The target was a DUF2093 domain-containing protein from Asticcacaulis, possibly a single domain of it: MNMHSPPPLPDQAVLHYGDGEYTIMRPGKFVLCAVSGKRVPLEALRYWNPRSQEAFAGPEEAMQRWKSLNL

The starting binder was a nanobody, numbered sequentially along its chain: QVQLQESGGGLVQAGGSLRLSCTTSGLTSSIFMMSWFRQAPGEEREFVGAIDLRDGTADYADSVKGRFTISRDNAKNTFYLQMNSLKTEDTAVYYCAALTFSPGGKATMQVYWGQGTQVTVSS

Here is the predicted structure of the unmutated complex.
């Protein structure tokens, strides 16, 4: 059962993550890190997983998530 | 582009040992973690172990801890999985996988998989 996502925060962007790039689905200033919940400004966004459609604040969060993902 | 090749699989008796190799090529400086996974017929792929290339720290699944060891060649192109005290439950196709982040602008997380090598442990 998929959980419903909460509505985006004011100025929260909605992105579609591709391989090496992303598409802006809803304009905004930041996304949330899937692990820590921290706001990641789009100009600082460097780490995401296209398969899970998750963004990360840094490489440590991405590595932690990868170890726990059943992919 | 990172490319991975496993080798060293085969048939071994329970209690025996086997060493798998994973040879890497391409942009190997972008690899953050090298890992081993395995998949038995009809089962989900499961994590075996990984080495964080930033500090050399290794982590292992509980089912293999103390029996399996990940190491790296001095030339840094080849990673090994040393498997000791093998059990029939270790029978699976073993895959190496590299977790990379692209250099430069957008550091997209990518995972590269090898083709797999069969390990069969007979009693």

Every structure here was computed, and every statement about binding rests on a prediction for the interface, not on a measurement.

The first candidate carried p.Asp52Glu in the binder's CDR2. The starting design had no reliable pose, so Asp52 had no known partners. The prediction was that the binder might well bind just as before. Lengthening the acidic side chain still gave no dependable placement, and the starting design stayed.

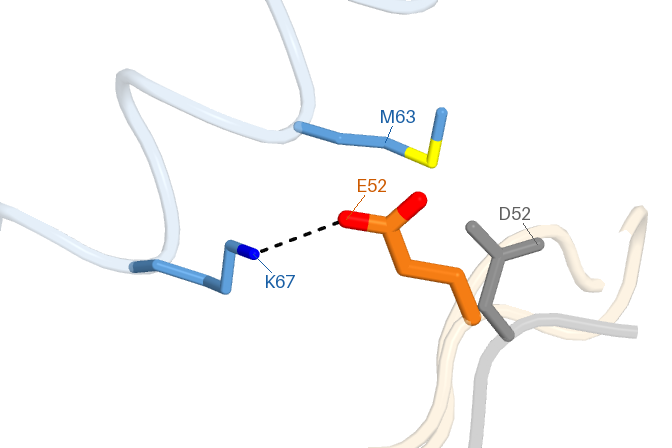
The site of p.Asp52Glu, with the old side chain in gray, the new one in orange, and target residues Met63 and Lys67 in blue. These views use one predicted model apiece and draw its polar contacts as dashes; a bond that most other predictions lack is treated as absent in the text.

Next came p.Phe32Pro/p.Ser35Glu/p.Leu99Lys, across CDR1 and CDR3, again with no established contacts to start from. In predicted binding, this was a step backward from the best design so far. The pose remained uncertain, so contacts could not explain the decline.

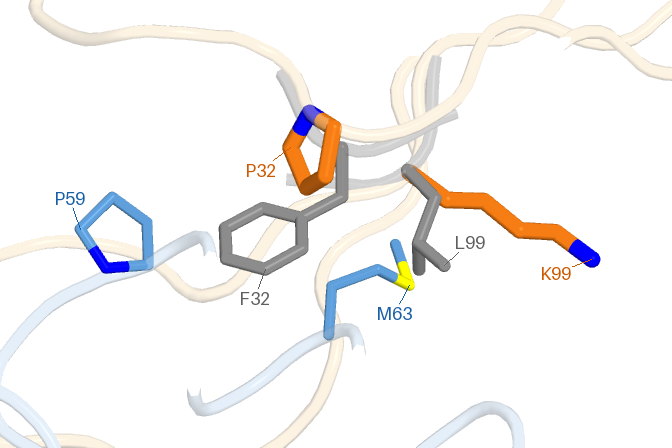
Substitutions p.Phe32Pro and p.Leu99Lys near target Pro59 and Met63, with the old binder laid onto the new pose.

The substitution p.Ala97Gly removed a methyl group at the base of CDR3, where the alanine's partners were likewise unknown. With it included, the binder was expected to outbind the best design so far. A credible pose emerged, with Gly97 just grazing Trp66 on a target helix. Perhaps losing the methyl made room for that large ring. Gly97 was carried forward.

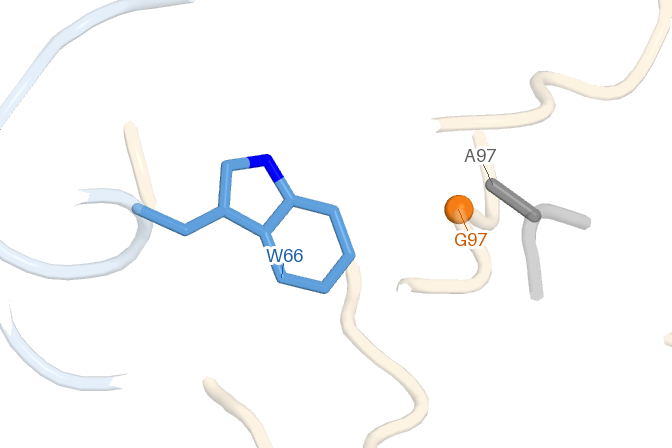
The site of p.Ala97Gly beside target Trp66.

Then came p.Ser35Tyr/p.Ala50Glu/p.Asp52Val. The binder's Ser35 had rested against target Trp66, Ala50 had brushed target Lys67, and Asp52 had lain against target Met63. The modelled binder might well bind far less avidly. No trustworthy pose survived. Larger side chains at 35 and 50 may have crowded the helix, though no one substitution could be blamed.

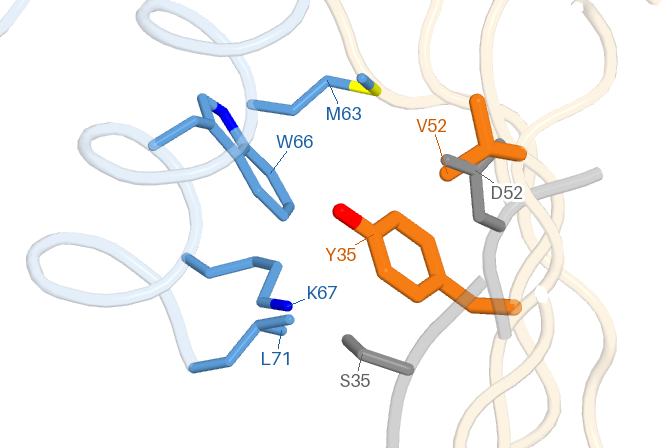
Substitutions p.Ser35Tyr and p.Asp52Val with target Met63, Trp66, Lys67 and Leu71.

The candidate p.Ser35His/p.Asp52Asn/p.Ala107Leu/p.Met109Tyr revisited binder positions 35 and 52 and reached into CDR3. There, Ala107 had made a backbone-to-backbone hydrogen bond with target Arg46 and touched Tyr47. Met109 had paired similarly with target Trp48 while contacting Asn49 and Phe56. For predicted binding, this was a large step backward. The binder could no longer be placed with confidence, possibly because rings at 35 and 109 did not fit where slimmer residues had.

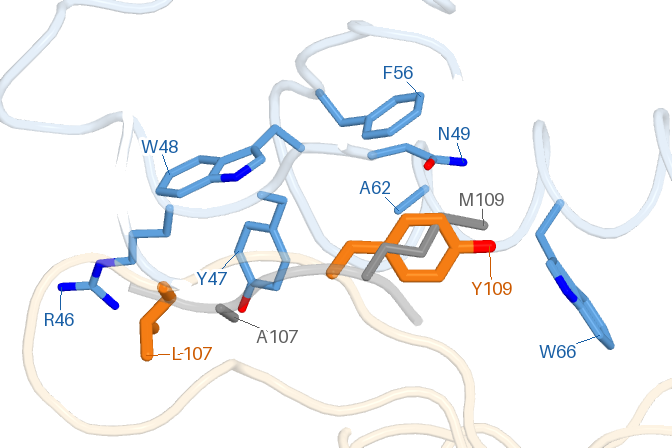
Substitutions p.Met109Tyr and p.Ala107Leu with target residues including Arg46, Tyr47, Trp48, Asn49 and Phe56.

In p.Met33Trp/p.Ala107Tyr, the binder's Met33, in CDR1, had lain across target Met63, Trp66 and Lys67, while Ala107 had sat by target Arg46 and Tyr47. With this pair, the binder was predicted to outbind the best design so far.

Trp33 now covered target Pro59, Glu60 and Met63. Tyr107 leaned on target Arg46 and Tyr47 and formed backbone hydrogen bonds with both Arg46 and Trp48. Framework Arg45 reached target Leu69, while the binder's Asp52 and Arg54 lost their packing against target Met63 and Glu60, respectively. The broad rings probably buried more surface, but their contributions could not be separated. Both were kept.

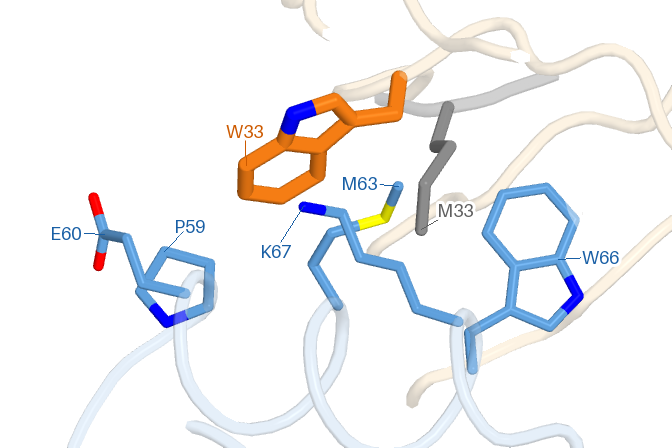
The site of p.Met33Trp with target Pro59, Glu60, Met63, Trp66 and Lys67.

The substitution p.Phe101Ile changed a CDR3 ring that had nestled among target Tyr47, Pro59 and Ala62. The binder, as computed, might well bind much less avidly. This change alone left the pose unresolved. Isoleucine is also hydrophobic, so the site probably needed phenylalanine's reach and flat face to bridge the target's strand and helix.

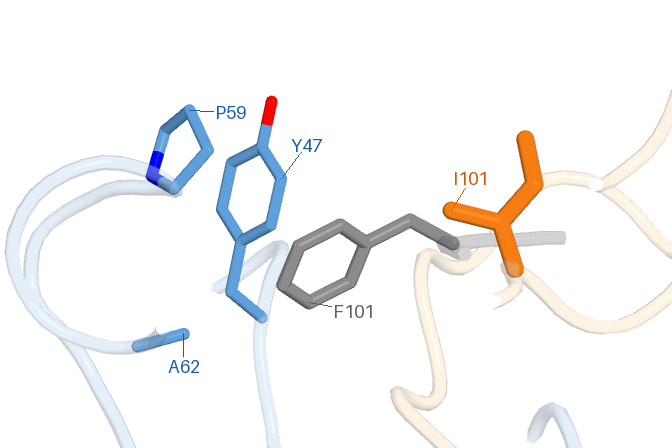
The site of p.Phe101Ile among target Tyr47, Pro59 and Ala62.

Next was p.Trp33Phe/p.Leu99Asn/p.Gly105Gln/p.Thr108Phe. The binder's Trp33 had covered the start of the target helix, Leu99 had contacted target Met63 and Trp66, and Gly105 had skimmed target Arg46. Thr108 had touched target Asp19 and Pro50 and hydrogen-bonded to the Gly20 backbone. In modelled binding, this was a major setback, and no dependable pose remained. Plausible causes included a polar amide on a greasy patch at 99 and the loss of the hydroxyl at 108.

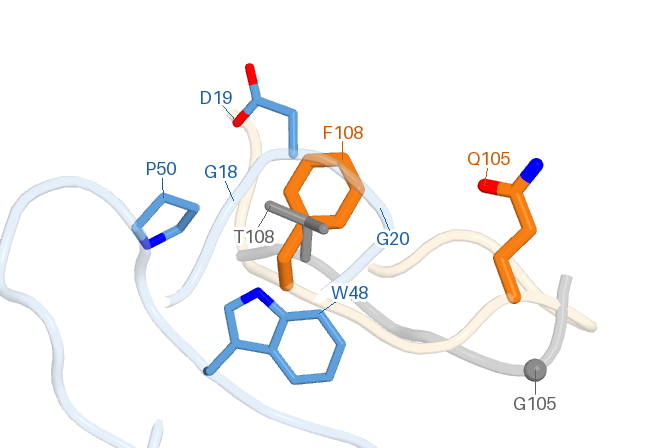
Substitutions p.Thr108Phe and p.Gly105Gln with target Gly18, Asp19, Gly20, Trp48 and Pro50.

The candidate p.Ser35Gly/p.Leu99Phe/p.Tyr107Lys altered two binder residues facing target Trp66, as well as the tyrosine lying on target Arg46 and Tyr47. With these included, the binder was expected to underperform the best design so far. Lys107 preserved the tyrosine's contacts and Phe99 added target Ala62, but Gly35 only grazed Trp66, and framework Phe37 and Arg45 let go of target Leu69. Looser packing along the helix, or a positive charge beside target Arg46, may have been responsible.

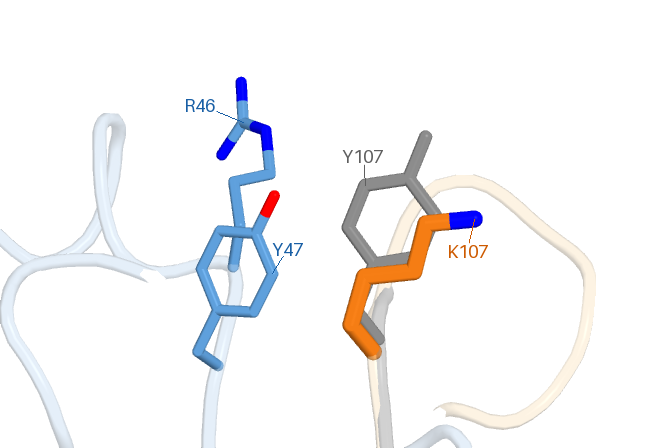
The site of p.Tyr107Lys beside target Arg46 and Tyr47.

In p.Trp33Ile/p.Arg54Lys/p.Gly105Trp, the binder's Trp33 had spanned target Pro59, Glu60 and Met63. Arg54, in CDR2, had formed a salt bridge with that glutamate, and Gly105 had skimmed target Arg46. The prediction was that the binder might well bind far less avidly. Its placement became uncertain. Lysine retained the charge, so the lost ring at 33 or the added bulk at 105 seemed likelier causes, though neither was isolated.

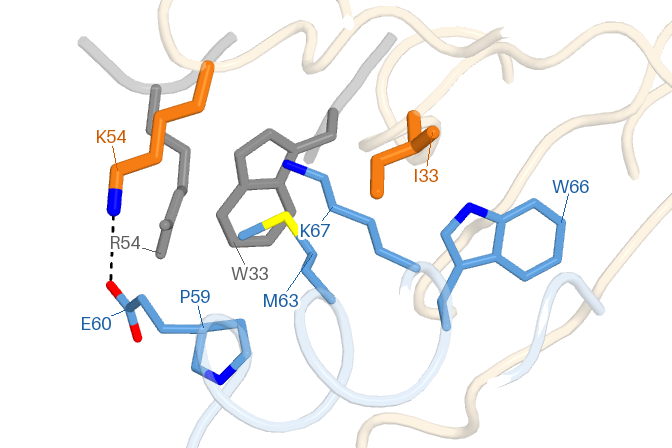
Substitutions p.Trp33Ile and p.Arg54Lys with target Pro59, Glu60, Met63, Trp66 and Lys67.

Then came p.Thr57Ser/p.Gly105Asp/p.Lys106Arg/p.Thr108Ser. The binder's Thr57, in CDR2, had no steady partner. In CDR3, Gly105 had been near target Arg46, Lys106 had lain on target Gly20 and Trp48, and Thr108 had engaged target Asp19, Gly20 and Pro50. In predicted binding, this was an improvement over the best design so far.

Ser57 still made no lasting contact, but Asp105 gained a backbone hydrogen bond to target Arg46, and Arg106 lay against target Tyr22 and Trp48. Ser108 kept the threonine's interactions and also touched Trp48. Arginine's flat, charged group suits aromatic neighbors, and the loop may have settled more snugly overall. All four went forward, sharing the credit.

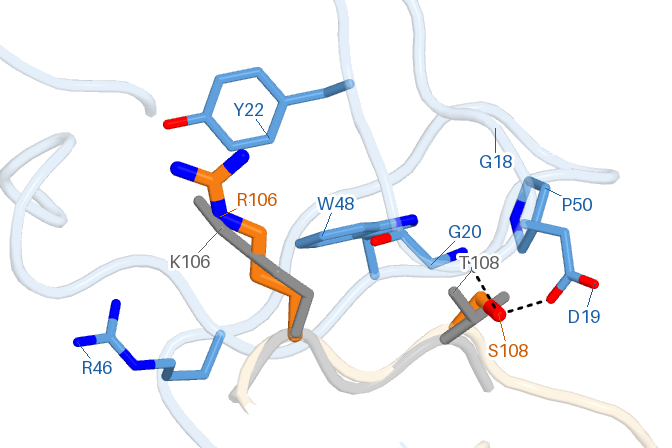
Substitutions p.Thr108Ser and p.Lys106Arg with target residues including Asp19, Gly20, Tyr22, Trp48 and Pro50.

The candidate p.Leu99Pro/p.Asp105Gly/p.Arg106Ser replaced the binder's leucine on target Met63 and Trp66, its aspartate at target Arg46, and its arginine on target Tyr22 and Trp48. With these included, the binder was expected to fall far short of the best design so far. No reliable pose was found. Proline may have distorted CDR3, and serine was probably too short to cover the aromatic pair.

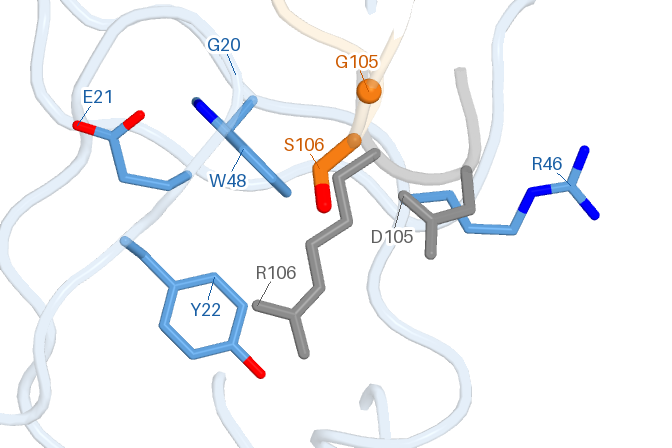
Substitutions p.Arg106Ser and p.Asp105Gly with target Gly20, Glu21, Tyr22, Arg46 and Trp48.

The substitution p.Phe32Trp enlarged a CDR1 ring that had rested on target Pro59. The modelled binder might well bind less avidly. Trp32 reached target Tyr47 as well, and the binder's Met109 and Trp113 picked up target Ala62 and Leu69, respectively. However, Trp33 lost target Glu60 and Phe101 lost target Ala62. In these surroundings, the larger ring may have nudged its neighbors out of place.

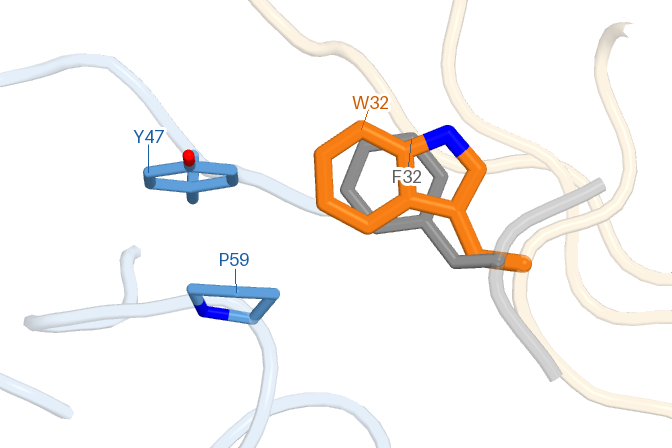
The site of p.Phe32Trp beside target Tyr47 and Pro59.

The same substitution appeared in p.Phe32Trp/p.Ser35Ala/p.Asp52Asn. The binder's Phe32 had touched target Pro59, Ser35 had touched target Trp66, and Asp52 by now had no steady partner. In computed binding, this was a step forward from the best design so far.

Trp32 again spanned target Tyr47 and Pro59, Ala35 stayed on Trp66, and Asn52 made no lasting contact. Both Trp33's contact and Arg54's salt bridge with target Glu60 disappeared, but Phe101 held on to target Ala62. Since Trp32 alone had fared worse, one or both companions made the difference. The contacts did not show how, although alanine may suit a hydrophobic face better than serine. All three were retained.

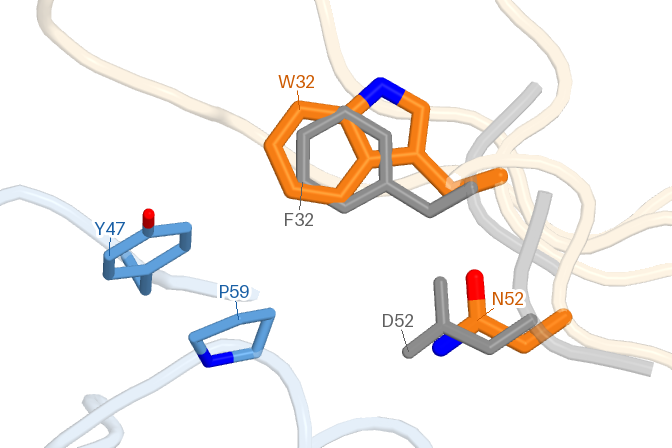
Substitutions p.Phe32Trp and p.Asp52Asn, with target Tyr47 and Pro59.

Next, p.Trp32Arg replaced the binder's ring on target Tyr47 and Pro59. With it included, the binder was predicted to underperform the best design so far by a wide margin. Arg32 touched only Pro59, and framework Phe37 lost target Lys67. A flexible, charged side chain was probably a poor substitute for an aromatic surface here.

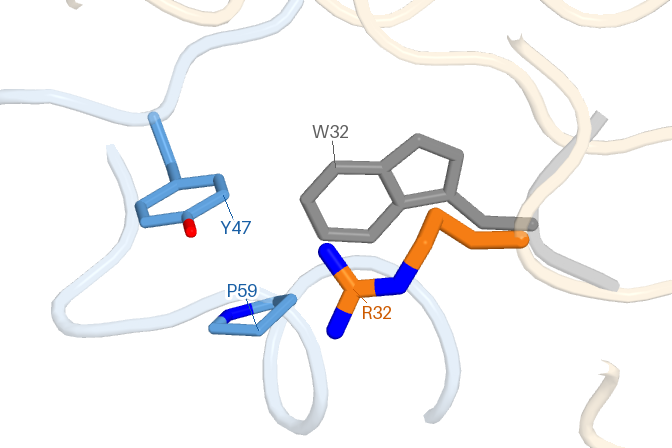
The site of p.Trp32Arg beside target Tyr47 and Pro59.

The candidate p.Ser102Asn/p.Asp105Glu/p.Tyr107Phe/p.Val111Ala lay wholly in CDR3. Ser102 had brushed target Asp19 and Gly20, Asp105 and Tyr107 had engaged the target around Arg46, and Val111 had contacted target Trp66. The prediction was that the binder might well bind much less avidly. Yet Asn102 hydrogen-bonded to target Asp19, the other three kept their partners, and the binder's Met109 gained target Ala62. The contacts did not explain this loss.

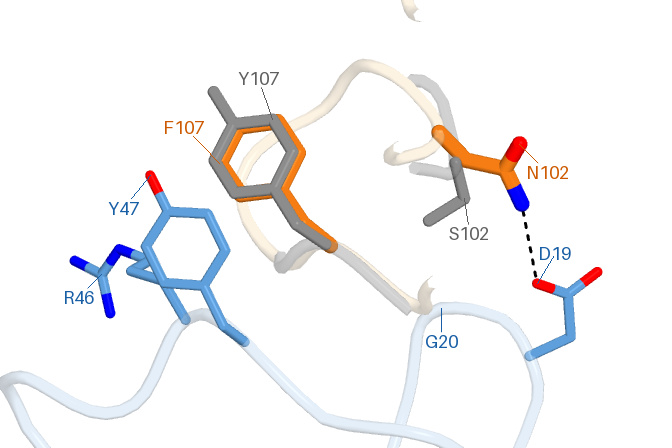
Substitutions p.Tyr107Phe and p.Ser102Asn with target Asp19, Gly20, Arg46 and Tyr47.

In p.Trp32Tyr/p.Leu99Ile, the binder's Trp32 had lain on target Tyr47 and Pro59, and Leu99 on target Met63 and Trp66. For predicted binding, this was a long step backward. Conservative as both substitutions looked, the pose became unreliable. Isoleucine's branching near the backbone may have fitted the helix poorly, or tyrosine may have been unable to stand in for tryptophan.

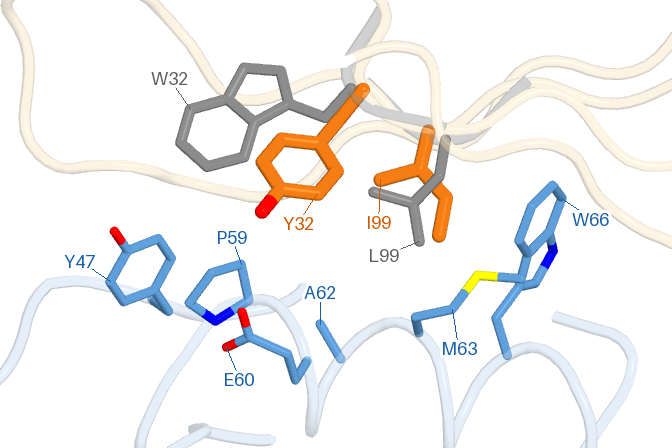
Substitutions p.Leu99Ile and p.Trp32Tyr with target residues including Tyr47, Pro59, Met63 and Trp66.

Then came p.Ala35Val/p.Tyr107Arg, at the binder's alanine on target Trp66 and its tyrosine on target Arg46 and Tyr47. With this pair, the binder was expected to trail the best design so far badly.

Val35 added target Met63. Arg107 kept the backbone pairing and the Tyr47 contact but put its positive charge near target Arg46, with which the binder's Asp105 traded its backbone hydrogen bond for a salt bridge. Elsewhere, Trp33 regained target Glu60, Met109 shifted from target Phe56 to Trp66, and Phe37 lost target Lys67. Charge repulsion, crowding by valine, or both could have caused the decline.

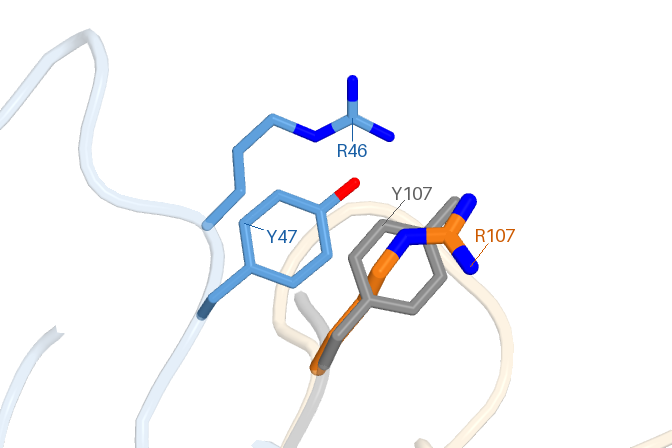
The site of p.Tyr107Arg beside target Arg46 and Tyr47.

The candidate p.Trp33Leu/p.Gly97Ala/p.Tyr107Leu replaced the binder's rings on target Pro59 and Met63 and on target Arg46 and Tyr47, and restored the methyl near target Trp66. The computed binder might well bind far less avidly. It had no convincing pose, probably because earlier favorable changes were undone together.

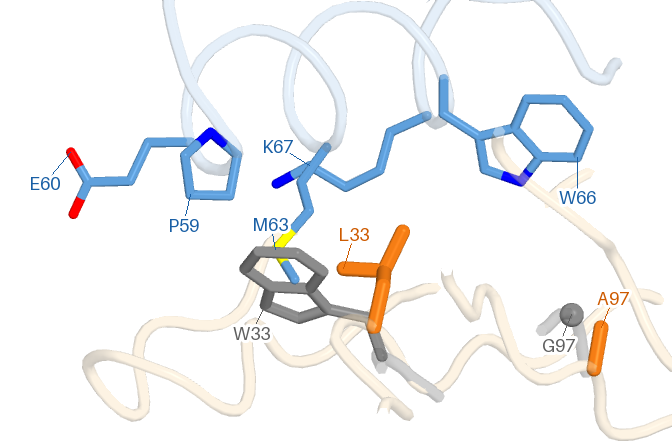
Substitutions p.Trp33Leu and p.Gly97Ala with target Pro59, Glu60, Met63, Trp66 and Lys67.

The best design overall was therefore the one formed by adding p.Phe32Trp/p.Ser35Ala/p.Asp52Asn. It had a confidently modelled interface and was predicted to bind far better than the start: QVQLQESGGGLVQAGGSLRLSCTTSGLTSSIWWMAWFRQAPGEEREFVGAINLRDGSADYADSVKGRFTISRDNAKNTFYLQMNSLKTEDTAVYYCGALTFSPGDRYSMQVYWGQGTQVTVSS

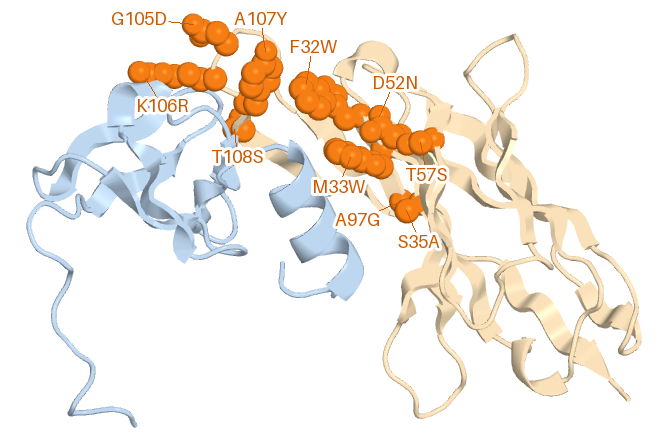
The whole final complex, with the target in pale blue, the binder in pale orange, and side chains that differ from the start as orange spheres.

What the predictions favored was a binder that covered the target's helix while pairing its CDR3 backbone with target Arg46 and Trp48. The target patch of Tyr47, Pro59, Ala62 and Met63 called for aromatic side chains: Phe101, Trp33 and, only alongside Ala35 and Asn52, Trp32. Around target Trp66, the favored binder had small residues at 35 and 97, with Leu99 and Val111 adding hydrophobic cover. Its framework Phe37, Arg45, Phe47 and Trp113 enclosed the target's Trp66, Lys67 and Leu69, and its Asp59 formed a salt bridge with Lys67.

Along CDR3, the predictions favored Asp105 and Tyr107 by target Arg46, Arg106 against target Tyr22 and Trp48, a small hydroxyl at 108 for target Asp19 and Gly20, and a flexible Met109 against target Asn49, Phe56 and Leu71. Most of these preferences came from grouped substitutions and remained tentative. The clearest things to avoid were isoleucine at binder position 101, arginine at 32 and, in the starting design, alanine at 97. Less directly, the predictions argued against bulk at 35, replacing Leu99 or Trp33, and a positive charge at 107.